Reading a nanobody interface with LYR motif-containing protein 2

The target is LYR motif-containing protein 2 from Coemansia: MTPTRANKGQPALSLQQFIQRGQVILMYRKYMRLTKQIPDKPSRREMREWIRGDFDRYRSESDPRRIEVLLAQASRQYKNMESGMFPIQ

The starting binder is a nanobody (VHH): QVQLQESGGGLVQPGGSLRLSCAASGFTFSSNYMYWVRQAPEKGLEWVSTISKDGSDKYYKESVKGRFTVSRDNAKNTLYLQMNSLKPEDAAQYYCATFEFRPFRFVQYYRGQGTQVTVSS

Here is the predicted structure of the unmutated complex.
């Protein structure tokens, strides 16, 4: 994850913000790993582009409460995809 | 309210043919890649075929190439799978699936209820 404009010239993140940044990165990595189950390259690439767009919203969001809601939404959709997609090896 | 409903399954002898259909609603069908997947008893879901948005590009699992043909009719919001030269190994519950993308929402995955294909010797 690249830094957002909100972090330009600012003090270090709070412990809560640091933890949330780690949670966002881990969730992003889980989604990207899941896309490996899509066998054809064009649709896998489109999926990855949309996932990046979804997670870029986290970079523009500065409110820890809003980020928490977005993480919960992402987790629910990940579980739906994981349970219903192609088998994970 | 995305809905995917498969039909056309049944019992067929080895070497026979079936044509599966998937009726789609609740999204812009022509904007989505569509997938066929299958699940045999005691096995996981297995990808079978992918078709591009306008139907011009088609992809198949190696074991079905030359026997199965995926197609779509975007005017009727319907996906098809023509299955020829069926083998006992092709017996499975067949599902159609898609991903829906919306701004400000995470990607959504949808799969229908499936239709059973049985191949008896």
């Amino acid at each position: 994850m690249t830094p957002t404009r909100a972090n330009k010239g600012q003090p270090a993140l709070s412990l809560q913000q640091f933890i949330q940044r780690g949670q966002v990165i881990l969730m992003y990595r889980k989604y990207m790993r899941l896309t490996k189950q899509i066998p054809d390259k064009p649709s896998r690439r489109e999926m990855r582009e949309w996932i990046r767009g979804d997670f870029d919203r986290y970079r523009s969001e500065s409110d820890p409460r809003r980020i928490e809601v977005l993480l919960a939404q992402a987790s629910r959709q990940y579980k739906n995809m994981e349970s219903g997609m192609f088998p994970i090896q | 309210q995305v809905q995917l409903q498969e039909s056309g399954g049944g019992l067929v002898q080895p070497g026979g043919s079936l044509r599966l259909s998937c009726a789609a609603s609740g999204f812009t069908f022509s904007s989505n890649y569509m997938y066929w997947v299958r699940q045999a008893p005691e096995k996981g879901l297995e990808w079978v075929s992918t078709i591009s948005k306008d139907g011009s590009d088609k992809y198949y699992k190696e074991s079905v190439k030359g026997r199965f043909t995926v197609s779509r009719d975007n005017a009727k919001n319907t996906l098809y799978l023509q299955m020829n030269s069926l083998k006992p190994e092709d017996a499975a519950q067949y599902y159609c699936a898609t991903f829906e993308f919306r701004p400000f929402r995470f990607v959504q995955y949808y799969r229908g209820q499936g239709t059973q294909v049985t191949v008896s010797s």

Residues are numbered sequentially along each chain, without an antibody numbering scheme. The site spans target helices and neighbouring loops. The binder's CDR1 and CDR2 meet a largely polar patch at target D40, P42, S43 and E46. CDR3 covers an oilier surface including target M47, W50, M81 and M85, while the framework touches target P39, F86 and P87. All structures and changes in binding here are computed, not measured.

Round 1. Should we worry that Y33Q/K53I, in CDR1 and CDR2, might wreck binding?

Result: Yes, binding is predicted to worsen greatly. Binder Y33 rests against target P42 and S43, and binder K53 forms a salt bridge with target E46. The mutant cannot be placed reliably. Losing the ring, the charge or both could be responsible, and we keep the starting design.

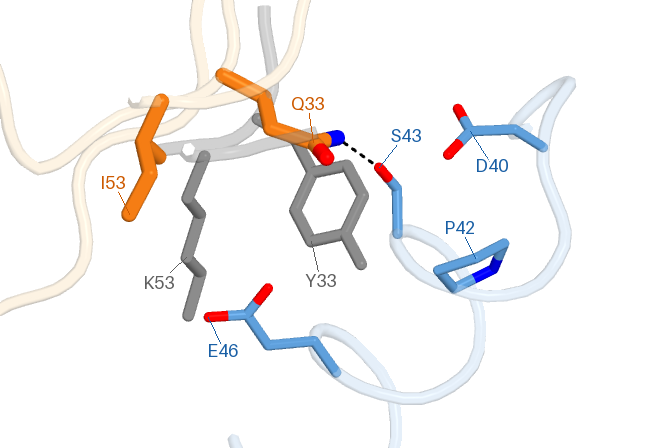
Y33Q/K53I near target D40, P42, S43 and E46, with old side chains gray, new ones orange and target residues blue. The close-ups each come from a single predicted structure, whose polar contacts are dashed; the text follows the consensus of the predictions, so the two can differ.

Round 2. Can F101Y, in CDR3, be regarded as beneficial for engaging the target?

Result: No, it is predicted to be inconsequential. Phenylalanine contacts target M47 and W50. Tyrosine keeps W50 and hydrogen-bonds to target D54 and R57, but gives up M47. The new bonds may only repay the lost packing and the cost of shedding water. The mutation is not kept.

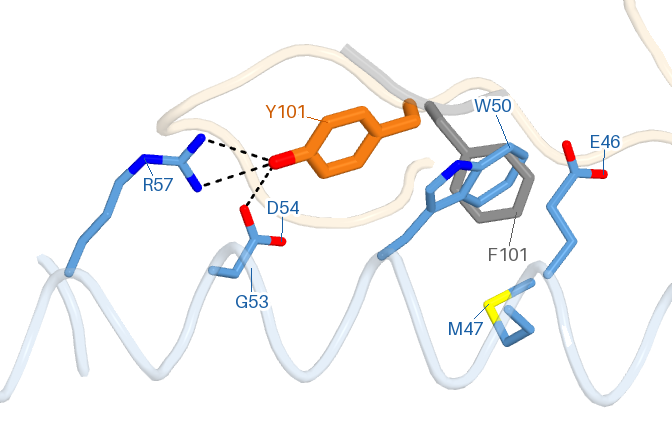
F101Y with target E46, M47, W50, G53, D54 and R57.

Round 3. Where does the CDR3 pair F104G/F106V belong: stronger binder, weaker binder or no change?

Result: A much stronger predicted binder, and now the best design so far. Binder F104 leans on target R57, which glycine only grazes. Binder F106 spreads across target D54, F55, Y58, Q73, A74 and Q77; the smaller valine keeps A74 and Q77 and reaches target Y31.

Binder Q108 loses its hydrogen bond to target Q77, but framework L45 and W47 gain backbone hydrogen bonds with target I88. Trimming CDR3 may let the whole nanobody seat better, though this round cannot divide the credit.

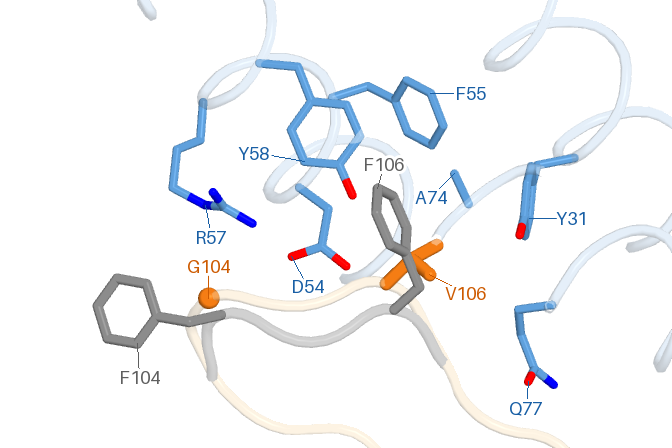
F104G/F106V with target Y31, D54, F55, R57, Y58, A74 and Q77.

Round 4. Would Y109S, in CDR3, likely compromise the binder's hold?

Result: Yes, the predicted hold weakens sharply. The tyrosine lies against target M81, G84 and M85 and hydrogen-bonds to the G84 backbone. No dependable complex emerges with serine, which is probably too short for either job.

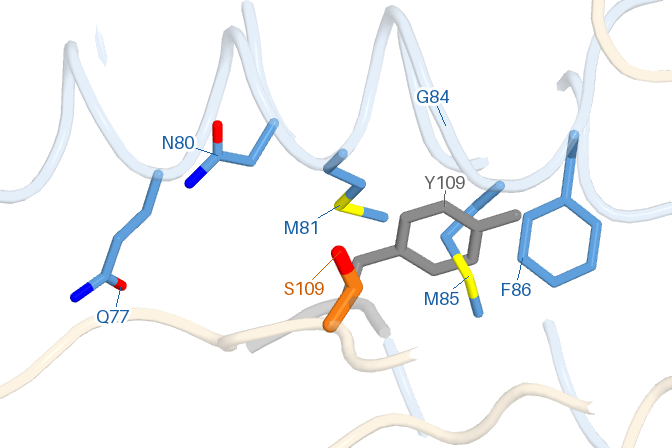
Y109S with target Q77, N80, M81, G84, M85 and F86.

Round 5. Can we make Y33L without worrying about losing binding?

Result: No, binding is expected to drop steeply. The binder's placement becomes uncertain even with its K53 intact. Leucine is hydrophobic, but its branched shape may be a poor substitute for a flat ring against target P42 and S43.

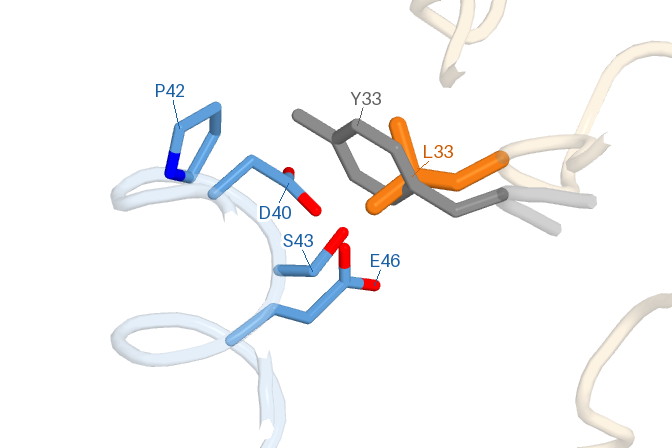
Y33L with target D40, P42, S43 and E46.

Round 6. What verdict would you give F101V?

Result: Unfavourable; predicted binding goes far down. In the best design so far, binder F101 touches target E46, M47 and W50, whereas valine reaches only W50. Other CDR3 residues gain contacts, but framework L45 loses its packing with target M85 and its backbone bond to target I88. Since tyrosine is tolerated, a ring seems useful for spanning this surface.

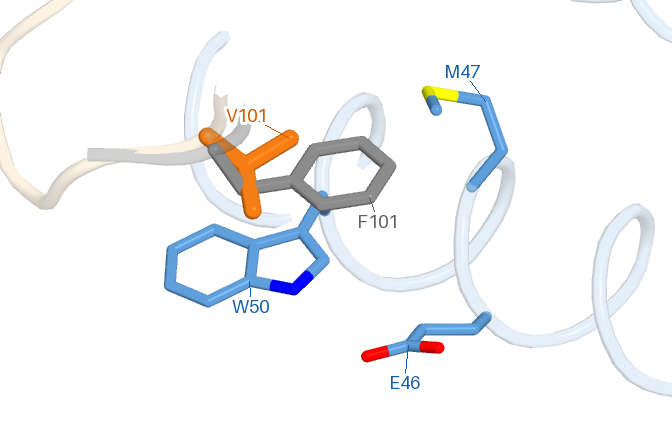
F101V with target E46, M47 and W50.

Round 7. Is there reason to fear that V107T, in CDR3, might spoil binding?

Result: Yes, binding is predicted to be far worse. The valine nestles against target Y31 and M81. Threonine is similar in size but replaces a methyl with a hydroxyl, which is probably costly to bury here. There is no trustworthy bound structure to confirm this.

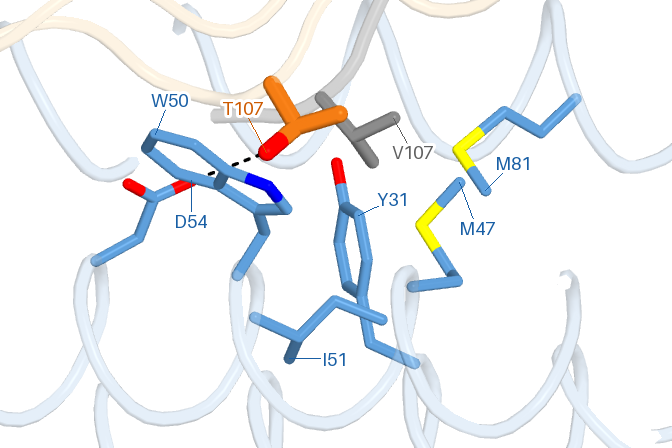
V107T with target Y31, M47, W50, I51, D54 and M81.

Round 8. Does Y59N, in CDR2, count as beneficial?

Result: No, it is predicted to be highly detrimental. Tyrosine covers target D40 and P42, while asparagine retains only D40. Framework contacts with target M85 and I88 also thin out. Aromatic rings pack well against proline, so uncovering P42 is a plausible cause.

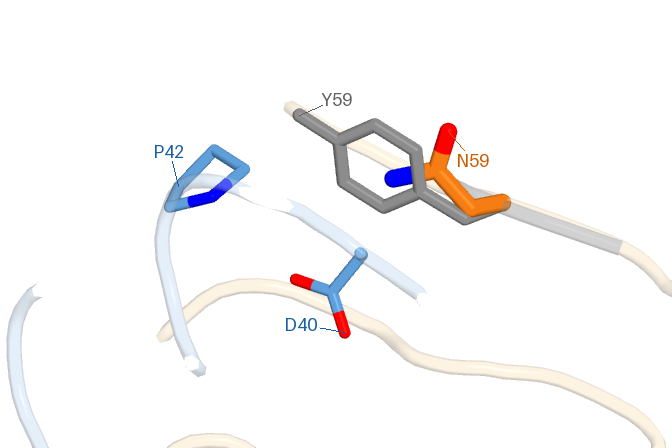
Y59N with target D40 and P42.

Round 9. How would you sort T50I/G104N, in CDR2 and CDR3: stronger, weaker or unchanged?

Result: A far weaker predicted binder. Binder T50 hydrogen-bonds to target D40, which an isoleucine side chain cannot do, and asparagine adds bulk where glycine skims target D54 and R57. Either could matter, and the mutant's contacts are too uncertain to read.

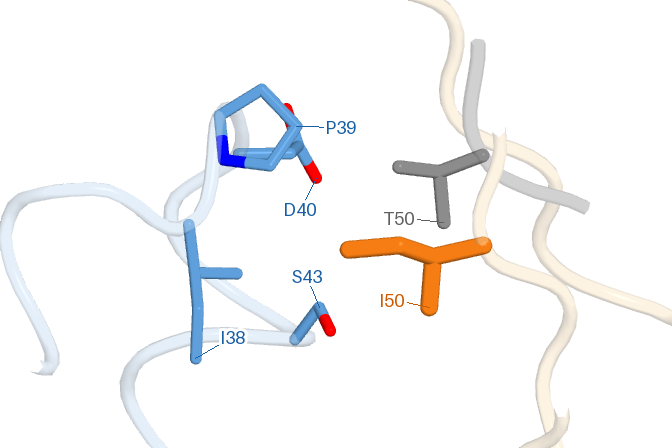
T50I with target I38, P39, D40 and S43.

Round 10. Is V106I likely to loosen the binder's hold?

Result: Unlikely; the hold is predicted to tighten. Isoleucine keeps target Y31 and A74, gives up Q77, and reaches D54 and F55. It seems to balance reach and fit, since valine misses target F55 and the original phenylalanine misses target Y31. The best design so far now carries G104 and I106.

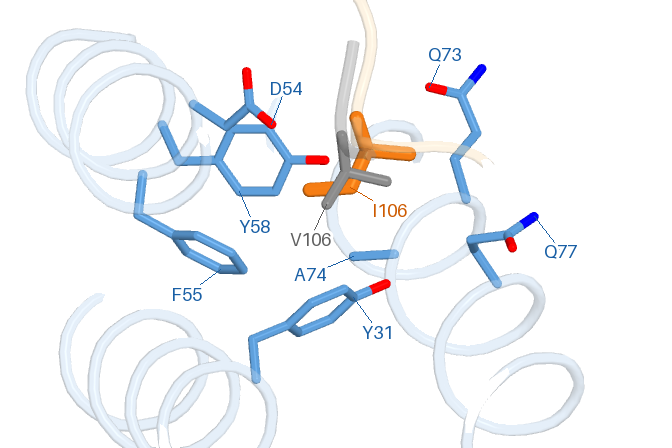
V106I with target Y31, D54, F55, Y58, Q73, A74 and Q77.

Round 11. Could we order Y59K and count on keeping binding?

Result: No, predicted binding falls a long way. Lysine could in principle pair with target D40, but it only brushes that residue and leaves target P42. The framework's backbone bonds to target I88 also vanish. As with asparagine, the missing ring seems to matter.

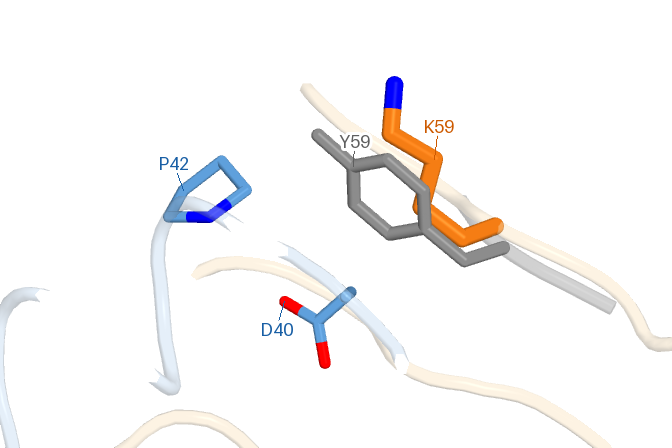
Y59K with target D40 and P42.

Round 12. What is your verdict on Y33K?

Result: Unfavourable; computed binding goes down sharply. Lysine makes a salt bridge with target D40 and a hydrogen bond to S43. However, the tyrosine's packing against target P42, S43 and E46 is lost, along with the framework bonds to target I88. Attractive polar contacts apparently cannot replace the ring.

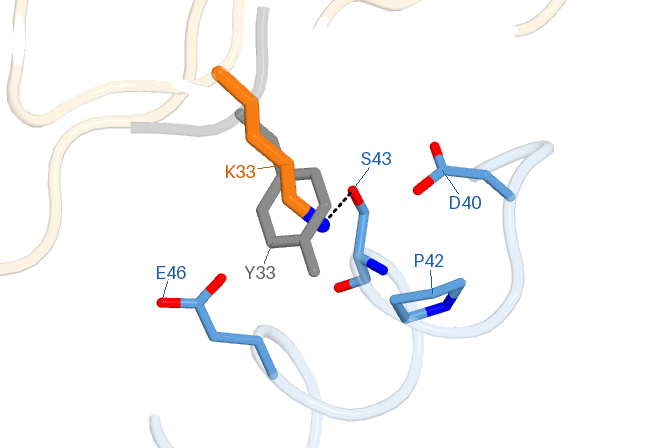
Y33K with target D40, P42, S43 and E46.

Round 13. Should F101W/G104V make us nervous about binding?

Result: Yes, a large loss is predicted. Tryptophan may be oversized for the space beside target E46, M47 and W50, or valine may strain the loop near target R57. With two mutations and no credible bound arrangement, the cause stays open.

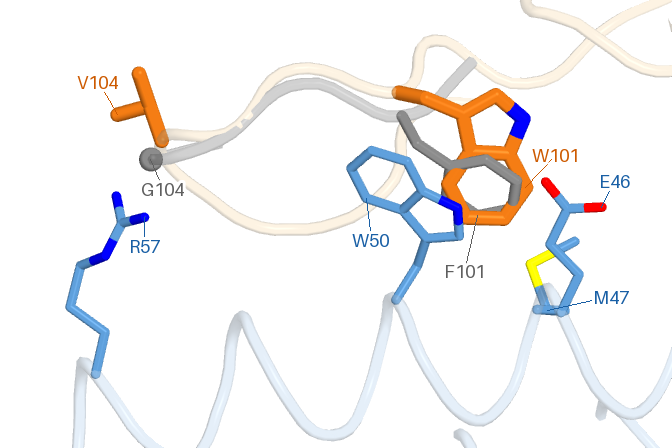
F101W/G104V with target E46, M47, W50 and R57.

Round 14. Can we regard F99N, in CDR3, as helpful?

Result: No, it is predicted to be very harmful. Binder F99 sits amid target I38, M47, M81, M85 and F86. Small, polar asparagine probably leaves this hydrophobic cluster unfilled, although the mutant's position cannot be established.

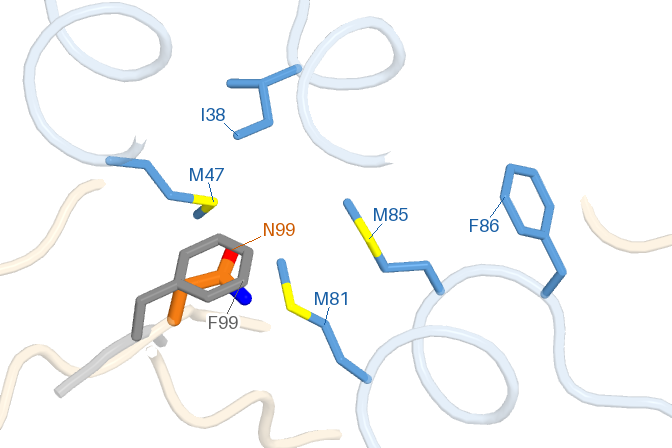
F99N with target I38, M47, M81, M85 and F86.

Round 15. Which bin takes the CDR3 pair G104F/Q108E: stronger, weaker or no change?

Result: Much weaker, by prediction. One mutation restores a ring near target R57, and the other puts a charge on the side chain that hydrogen-bonds to target Q77. The modelled complex is unreliable, and this round alone cannot separate their effects.

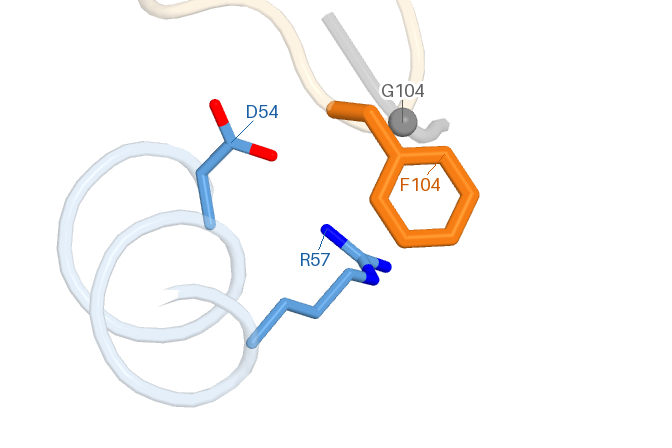
G104F with target D54 and R57.

Round 16. Would G104F alone compromise the hold?

Result: Yes, the predicted hold is severely compromised. The ring regains contact with target R57, yet binder L45, E46 and W47 lose their contacts with target I88. This suggests that glycine's small size or backbone freedom helps the distant framework settle. G104F could also explain round 15, leaving the effect of Q108E unknown.

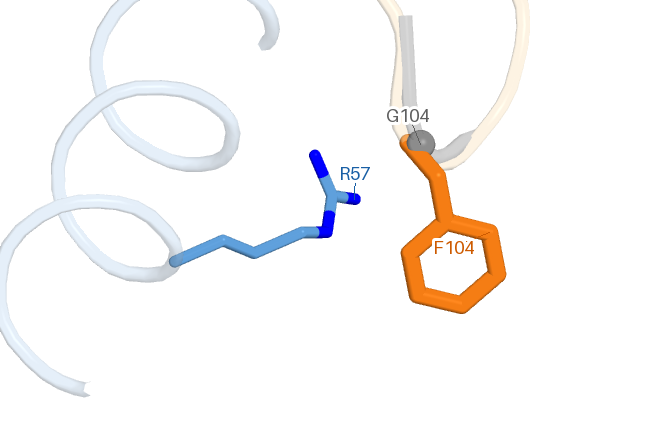
G104F with target R57.

The best design overall carries F104G/F106I and is predicted to bind far better than the start: QVQLQESGGGLVQPGGSLRLSCAASGFTFSSNYMYWVRQAPEKGLEWVSTISKDGSDKYYKESVKGRFTVSRDNAKNTLYLQMNSLKPEDAAQYYCATFEFRPGRIVQYYRGQGTQVTVSS

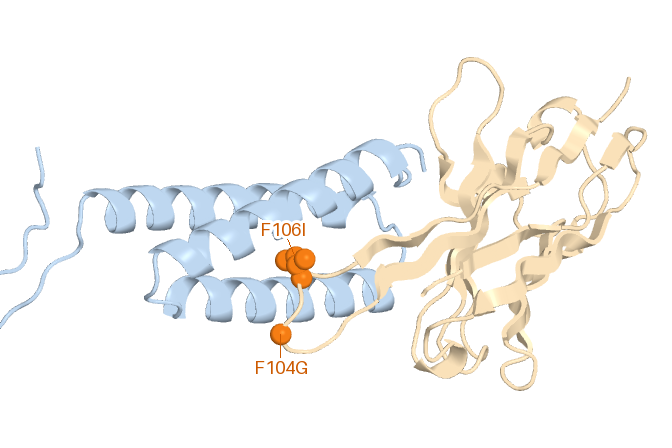
The final complex, with the target pale blue, the binder pale orange and the changes F104G/F106I as orange spheres.

The predictions favour a binder with aromatic anchors: Y33 and Y59 around target P42, F99 and Y109 against target M81 and M85, and phenylalanine or tyrosine at 101 beside target W50. Between the CDR3 anchors they favour glycine at 104, a medium aliphatic side chain at 106, with isoleucine the best tried, and nonpolar valine at 107.

The favoured design also pairs its framework backbone with target I88 and keeps polar links from binder T50, K53 and Q108 to target D40, E46 and Q77 respectively, though none of these is tested alone. The predictions argue against bulk at binder 104, a hydroxyl at 107, and trading an anchoring ring for a smaller or charged side chain, even one that makes a salt bridge.